# Reading a Nanobody Interface on an Oxidoreductase Subunit

## The arginine and its surroundings

An arginine stood out at this site: a positive charge on a surface otherwise rich in aromatic and nonpolar side chains. The target was subunit E of a bacterial NAD(P)H-dependent oxidoreductase, and the binder was a nanobody. Structures and outcomes alike were computed, and no experiment stands behind them.

Target: MTLEFSPENKKEVEWLISRYPTKQAATLPVLHVAQQQFGWISHDVMNLVAKTLDEPVSRVEDVVTFYTMFHQHEVGKYHFQVCHTLGCAINGASQVVDYLEKKCGVKCGEGRSADGKFSIVKVECLGSCGTAPMLQLNDDYHENLTKEKIDALITACK

Starting binder: QVQLQESGGGLVQAGGSLRLSCAASGSISSFIDMDWDRQAPGKQRELVATIDILGGTYYADSVKGRFTISRDNAKNTVYLQMNSLKPEDTAVYYCNALELYGLHGSTRYWGQGTQVTVSS

Folding the sequences together gives this model.
């Protein structure tokens, strides 16, 4: 199946390419446009972006794999992004991930639960000043997590 | 709402140096790119330097080798070091940045600009 950018997004991508000194320089903004249109960066989407930027699909894949804000799997209705920074990783991020996996019925990094309700990924918190353990649920930040707080969050997910 | 404020512009003689700063009112750690654009009188605005969240830097040919972009996430500031300045570099310099937030949201923020004038 051949994917295409919408007419509106095609214009945006063309503008991005013309603005940057090389097509490679536009890789991250173009991947962002692709994620907005397709919801996540599948291999078919990586192929579209690679052809658009005239670069190897393996290079696009490296960027997508390295930068965790690009979704490599379909996201659930409730998407948990668990902070995995250097200092916070040792202090309980793995335990939070394990608990979420059990309670939500989905493996971290493996897409969404069977009912489409939940997804879980690890992210590096670029502003690593938060209080561990912490996560972002869709657009909302949650810090100082305990099992009780996580249970309350999951219960609120209808 | 993040605000970007440029500073460090001014009058400098050809061959001189200036360092522009772009201070953000909030964290810049989530910005996927930060750019410096410039606009000379009667010309279209052009990107001169960009730095992405992965640390990649890219420059327009007209400034390559003379300008260096850098970022300091702890100070929420992006810098443009401009060396070997030429009269052709005279322009208003604008800082801008693309922020991703939530699942799919994005906003591009622009500063108000700072004037750089290079005299012969």

Numbering runs sequentially along each chain, not by an antibody scheme. In the starting model, the binder's Asp35 and Asp37 formed salt bridges with the target's Arg19, while the binder's Arg108 brought a like charge close to it. Around this centre, CDR1 and CDR2 covered the target's Tyr20, Leu28, Phe66 and Tyr67, and CDR3 reached His32, Gln36, His79 and Asp139.

## The CDR3 tip and the edge of CDR2

Trial 1 combined three substitutions, Asp52Val in CDR2 with Leu100Tyr and Leu103Ser in CDR3. Predicted affinity turned out far lower, so the starting design remained the current lead. Before the change, Asp52 lay against the target's Leu28, Leu100 against His32 and Met69, and Leu103 against His79. The new side chains could not be placed reliably. Losing the nonpolar bulk of Leu103 may have contributed, but the three effects cannot be separated.

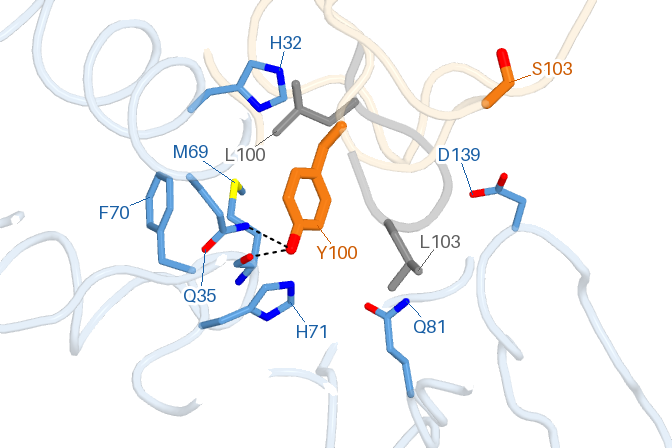
Leu100Tyr and Leu103Ser near the target's His32, Met69 and Asp139, with old side chains in gray, new ones in orange and target residues in blue. Only one of the repeated predictions is pictured each time, with dashes for its possible hydrogen bonds; only those that persist from model to model count as bonds in the text.

Trial 2 made one substitution, Gly102Thr, at the tip of CDR3. It would seem to have left affinity for the target far lower, by prediction, and the current lead stayed. Gly102 made only slight contact with the target's Gln136, Asn138 and Asp139. The model of the variant was too uncertain to show new contacts; perhaps the added side chain was too bulky for this spot.

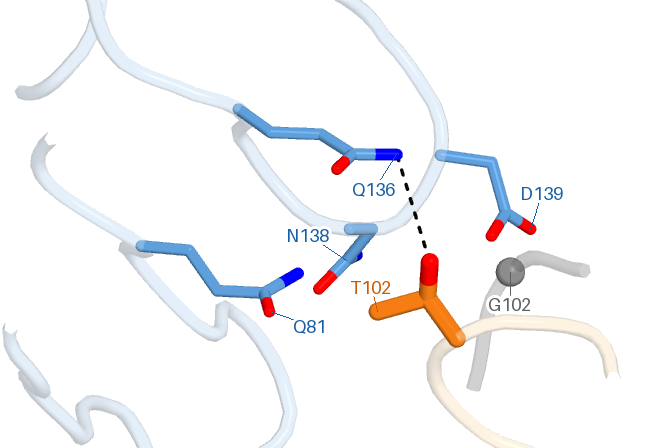
Gly102Thr beside the target's Gln81, Gln136, Asn138 and Asp139.

Trial 3 tested Tyr58Asp, at the edge of CDR2. With it present, the binder's hold on the target was predicted to loosen, and the current lead was kept. Tyr58 had rested on the target's Pro21 and Ala25. Aspartate is smaller, charged and not aromatic, so it probably suited these nonpolar neighbours less well, though its own contacts were not resolved.

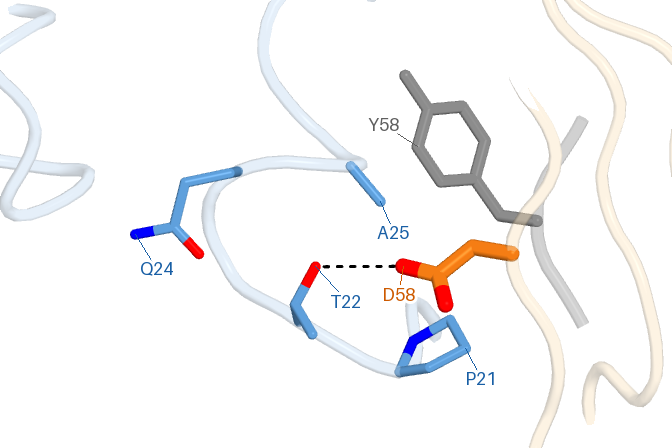
Tyr58Asp near the target's Pro21, Thr22, Gln24 and Ala25.

Trial 4 joined Tyr58Asp to two CDR3 substitutions, His104Asp and Ser106Gly. Together they decreased the binder's predicted affinity for the target, and the current lead again stood. His104 had touched Gly39, with its backbone hydrogen-bonded to Gln36; Ser106 had hydrogen-bonded to His32 and Gln36. Tyr58Asp had already scored worse alone, so the share of the other two is unknown.

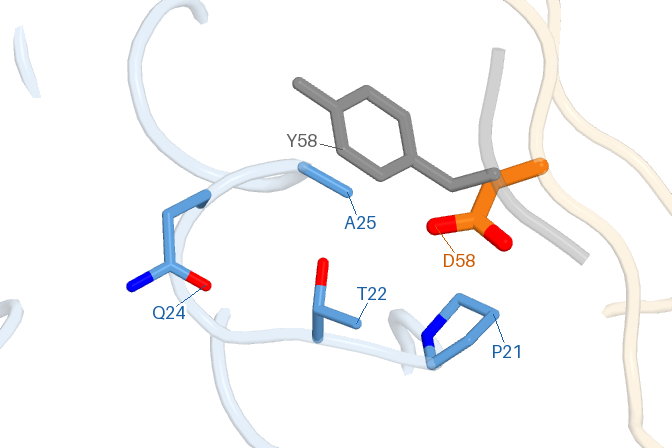
Tyr58Asp, as made in the triple variant, near the target's Pro21, Thr22, Gln24 and Ala25.

## The middle of CDR3 and the acidic pair

Trial 5 changed one CDR3 residue, His104Asn: by prediction, probably a better binder. It became the current lead. The backbone hydrogen bond to the target's Gln36 survived, while the asparagine side chain gained a hydrogen bond to Gln35 and contact with Gln36. A polar amide facing two glutamines is a plausible reason for the gain.

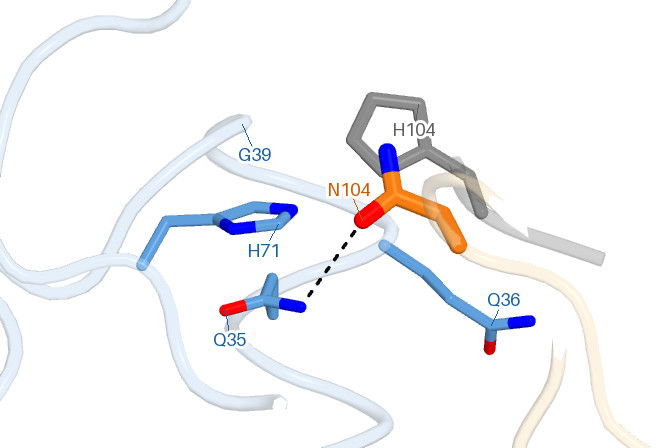
His104Asn near the target's Gln35, Gln36, Gly39 and His71.

Trial 6 brought together Leu54Phe in CDR2 and Leu103Arg and Arg108Asp in CDR3. Predicted affinity turned out far lower, and the current lead held. Leu54 had sat among the target's Leu28, Val63 and Phe66, Leu103 against His79 and Asn138, and Arg108 near Arg19 with a hydrogen bond to Tyr20. Replacing nonpolar Leu103 with a charged side chain may have hurt, but no single substitution can be blamed.

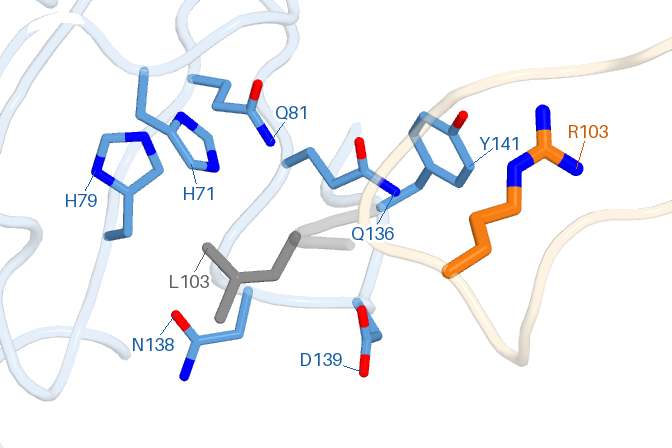
Leu103Arg laid onto the earlier design's pose, near the target's His71, His79, Asn138 and Asp139.

Trial 7 combined Asp35Ala in CDR1 with Leu100Val and Ser106Gln in CDR3. These would seem to have left predicted affinity far lower, and nothing was carried forward. Alanine cannot form the salt bridge that Asp35 made with the target's Arg19, which is a likely part of the loss. Leu100 and Ser106, both in contact with His32, changed at the same time, so the cause remains shared.

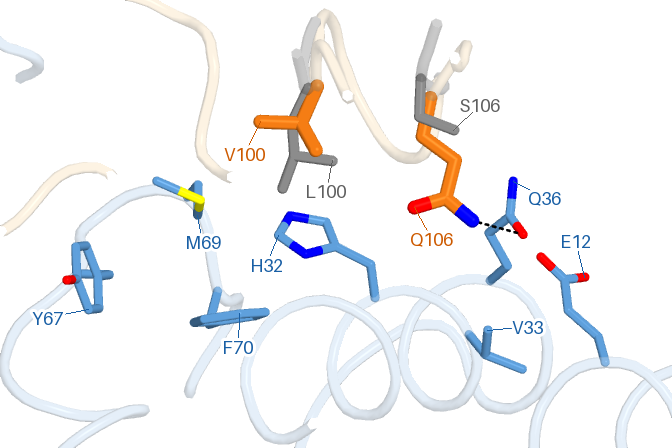
Leu100Val and Ser106Gln near the target's His32, Gln36, Tyr67 and Met69.

Trial 8 isolated position 106 with Ser106Arg. With this substitution, the binder's hold was predicted to loosen greatly, and the current lead was unchanged. The small serine had both touched and hydrogen-bonded to the target's His32. Arginine is much larger and charged, and probably fitted poorly in the same space, although the model could not place it with confidence.

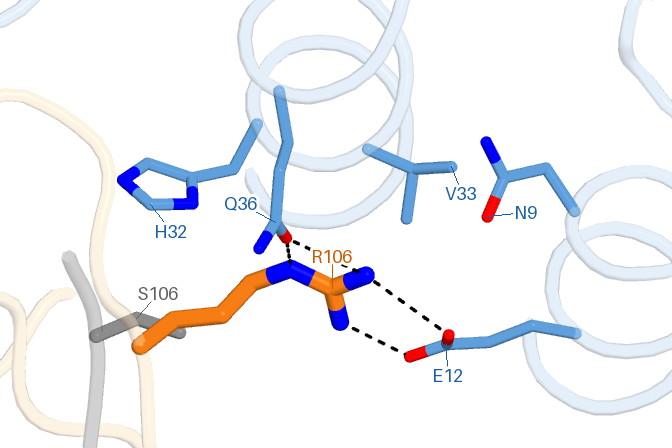
Ser106Arg near the target's Asn9, Glu12, His32 and Gln36.

## CDR1 and CDR2 across the helices

Trial 9 substituted Asp33Gln in CDR1. Within the binder, this change increased predicted affinity for the target, and it was carried forward alongside Asn104. Asp33 had hydrogen-bonded to the target's Tyr20; Gln33 instead lay against Tyr20 and Pro29, and its side chain hydrogen-bonded to the backbone of Ala25. Asp35 also gained contact with Tyr20, while Asn96 and Arg108 each lost a hydrogen bond. The longer, uncharged side chain may simply have reached more of the surface.

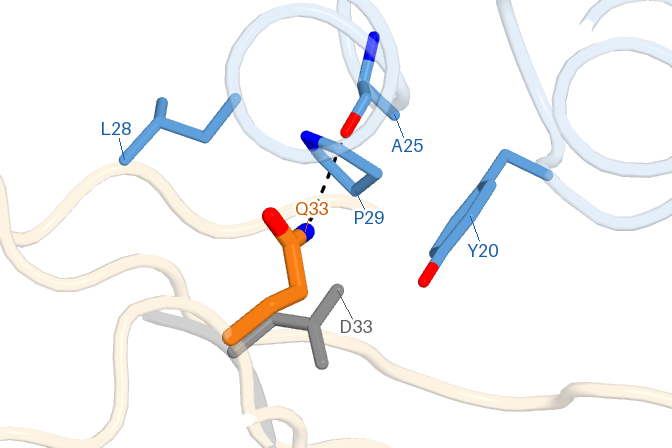
Asp33Gln near the target's Tyr20, Ala25, Leu28 and Pro29.

Trial 10 grouped Thr50Asn and Tyr58Asp in CDR2 with Asn104Thr in CDR3: by prediction, probably a much worse binder. The current lead stayed. Asp58 still touched the target's Pro21 and Ala25 and gained a hydrogen bond to Thr22, while Asn50 kept its contact with Tyr20. Thr104 gave up the hydrogen bond to Gln35 but gained others to Asp139. Lost nonpolar contacts by Leu98 and Leu100 may have mattered, with the causes still mixed.

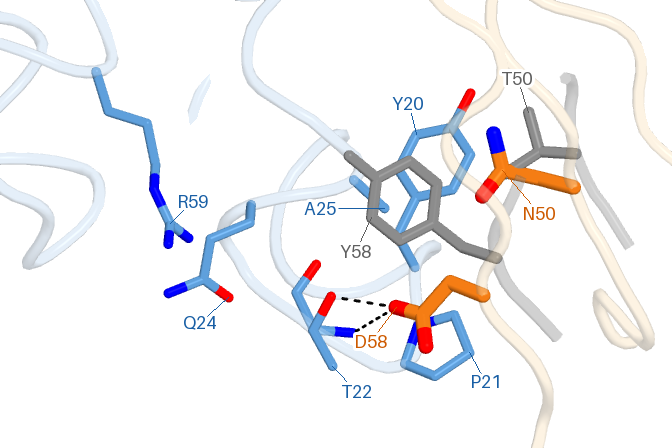
Thr50Asn and Tyr58Asp near the target's Tyr20, Pro21, Thr22 and Ala25.

Trial 11 tested Leu54Asn alone in CDR2. Predicted affinity turned out far lower, so leucine stayed in the current lead. Asn54 kept contact with the target's Phe66 and gained a hydrogen bond to Tyr67, but lost Val63. A polar side chain probably suited this nonpolar patch poorly, and the new hydrogen bond did not make up for it.

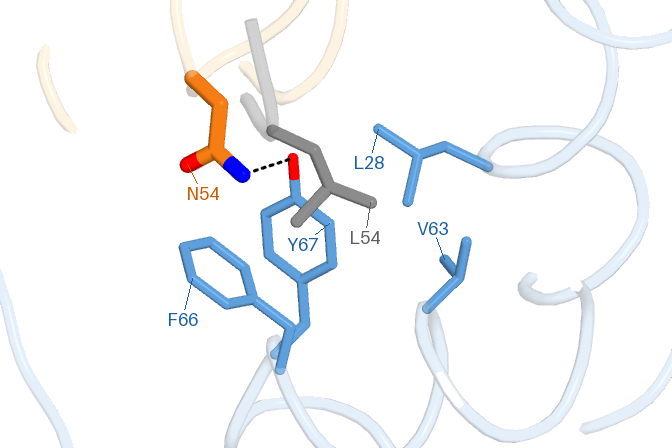
Leu54Asn near the target's Leu28, Val63, Phe66 and Tyr67.

Trial 12 made Asp52Pro, also in CDR2. It would seem to have left predicted affinity lower, and the current lead was retained. Contact with the target's Leu28 thinned to almost nothing, and Gly102, far off in CDR3, lost backbone hydrogen bonds to Gln81 and Gln136. Proline's rigid ring may have disturbed the loop, though the contacts do not establish this.

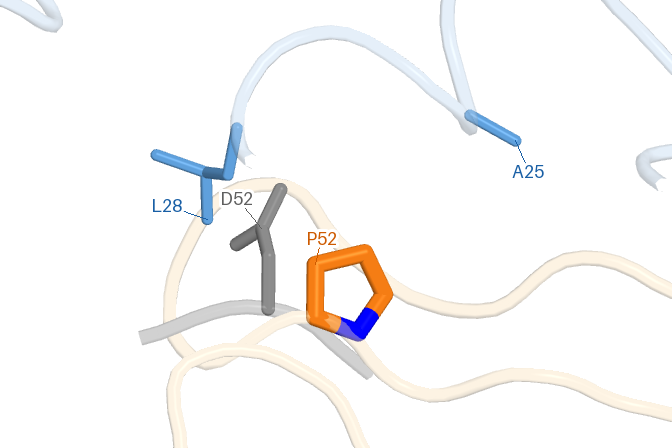
Asp52Pro near the target's Ala25 and Leu28.

## All three loops together

Trial 13 combined Ser29Leu in CDR1 with Leu100Ile and Asn104Tyr in CDR3. With all three present, the binder's hold was predicted to tighten, and all three entered the current lead. Leu29 now lay against the target's Cys125. Ile100 kept His32 and Tyr67 but gave up Met69 and Phe70. Tyr104 spread over Gln35, Gln36, Gly39 and His71, and its side chain hydrogen-bonded to the backbone of Gly39. That broad aromatic surface is a plausible source of the gain, but the trial did not isolate it. The Gly102 hydrogen bonds lost in trial 12 were lost here too, so their absence alone does not predict a poorer design.

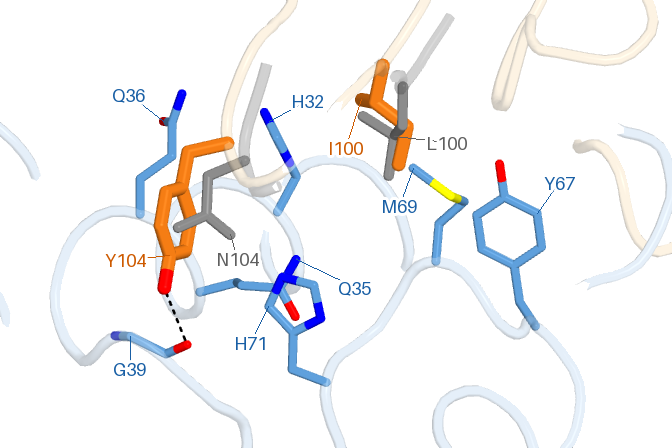
Leu100Ile and Asn104Tyr near the target's His32, Gln35, Gln36, Gly39 and His71.

Trial 14 joined Asp35Tyr in CDR1, Leu54Lys in CDR2 and Arg108Val in CDR3. Together they greatly decreased predicted affinity, and the current lead stood. Tyrosine has no negative charge with which to hold the target's Arg19, and lysine puts a charge where Leu54 had met Leu28, Val63 and Phe66. Either could explain the loss; the trial cannot say which.

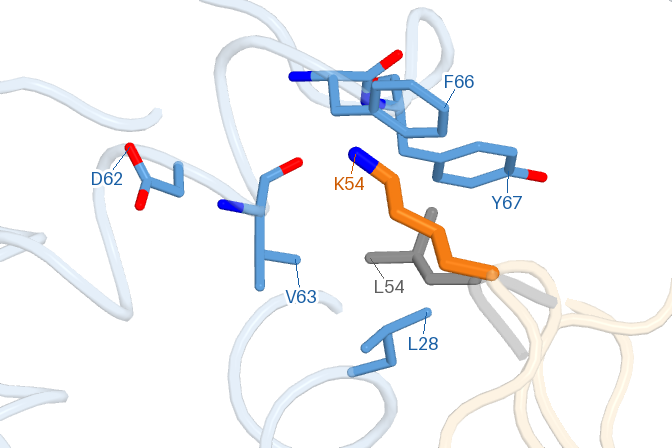
Leu54Lys laid onto the earlier design's pose, near the target's Leu28, Val63, Phe66 and Tyr67.

Trial 15 returned to position 104 with Tyr104Thr: by prediction, probably a worse binder. The current lead kept its tyrosine. Thr104 retained the backbone hydrogen bond to the target's Gln36 but touched only that residue, losing Gln35, Gly39 and His71. The smaller side chain probably covered too little surface.

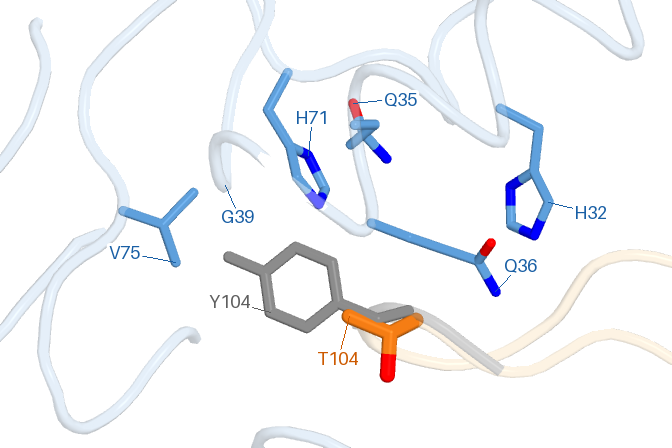
Tyr104Thr near the target's Gln35, Gln36, Gly39 and His71.

Trial 16 tested Ile100Asp in CDR3. Predicted affinity turned out far lower, and the current lead was kept. Asp100 hydrogen-bonded to the target's His32 and Tyr67, the same residues that Ile100 had packed against. Trading nonpolar bulk for a charge was probably costly here, despite those bonds.

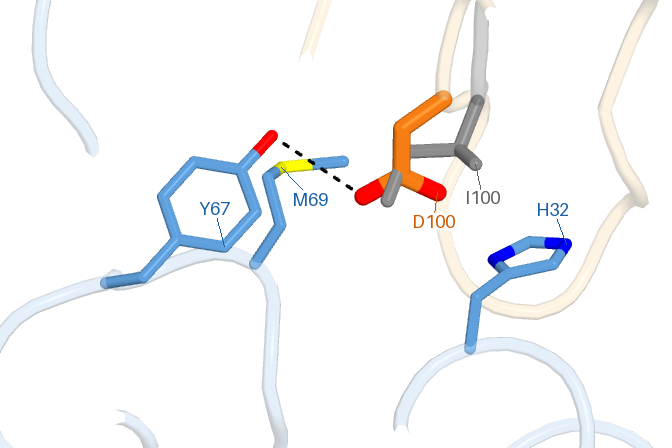
Ile100Asp near the target's His32, Tyr67 and Met69.

Trial 17 made Tyr59Ser at the rim of CDR2. It would seem to have left predicted affinity about where it was, and the current lead kept Tyr59. Both side chains only grazed the target's Pro21, so there was probably little contact to lose.

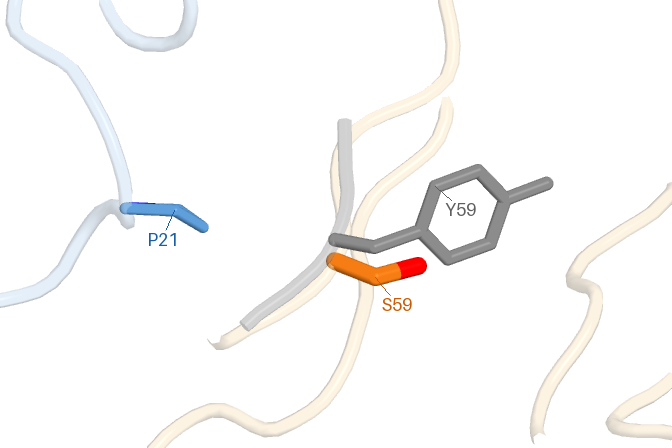
Tyr59Ser near the target's Pro21.

The best design overall was therefore the one from trial 13, carrying Ser29Leu, Asp33Gln, Leu100Ile and Tyr at position 104 in place of the original His. It was predicted to bind far better than the start.

Final binder: QVQLQESGGGLVQAGGSLRLSCAASGSILSFIQMDWDRQAPGKQRELVATIDILGGTYYADSVKGRFTISRDNAKNTVYLQMNSLKPEDTAVYYCNALEIYGLYGSTRYWGQGTQVTVSS

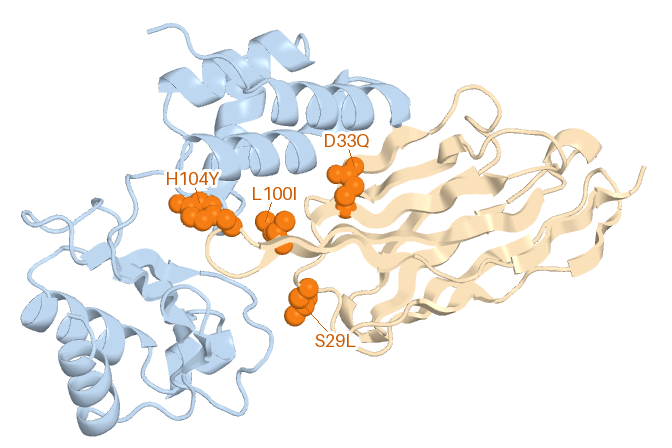
The whole final complex, with the target in pale blue, the binder in pale orange and the side chains that differ from the start as orange spheres.

## What this target wants from a binder

The predictions favored keeping acidic side chains opposite the target's Arg19. Both trials that removed Asp35 fared far worse, though each carried other substitutions, and Asp37 was never tested.

The nonpolar patch around Leu28, Val63 and Phe66 favored leucine at binder position 54; asparagine failed there alone, while phenylalanine and lysine failed only in company. Position 100 favored a nonpolar side chain against His32 and Tyr67, and aspartate is best avoided. Position 58 favored tyrosine over aspartate beside Pro21 and Ala25.

At position 104, asparagine improved on histidine, and tyrosine outdid threonine in a direct comparison, which favors a broad side chain that can also hydrogen-bond. Glutamine was favored over aspartate at position 33. Position 106 favored a small serine over arginine, and position 102 favored glycine over threonine. Leu103 seems worth keeping, although its replacements were tested only in groups, and the benefit of Leu29 is likewise unproven. Position 59 mattered little in the one change tried.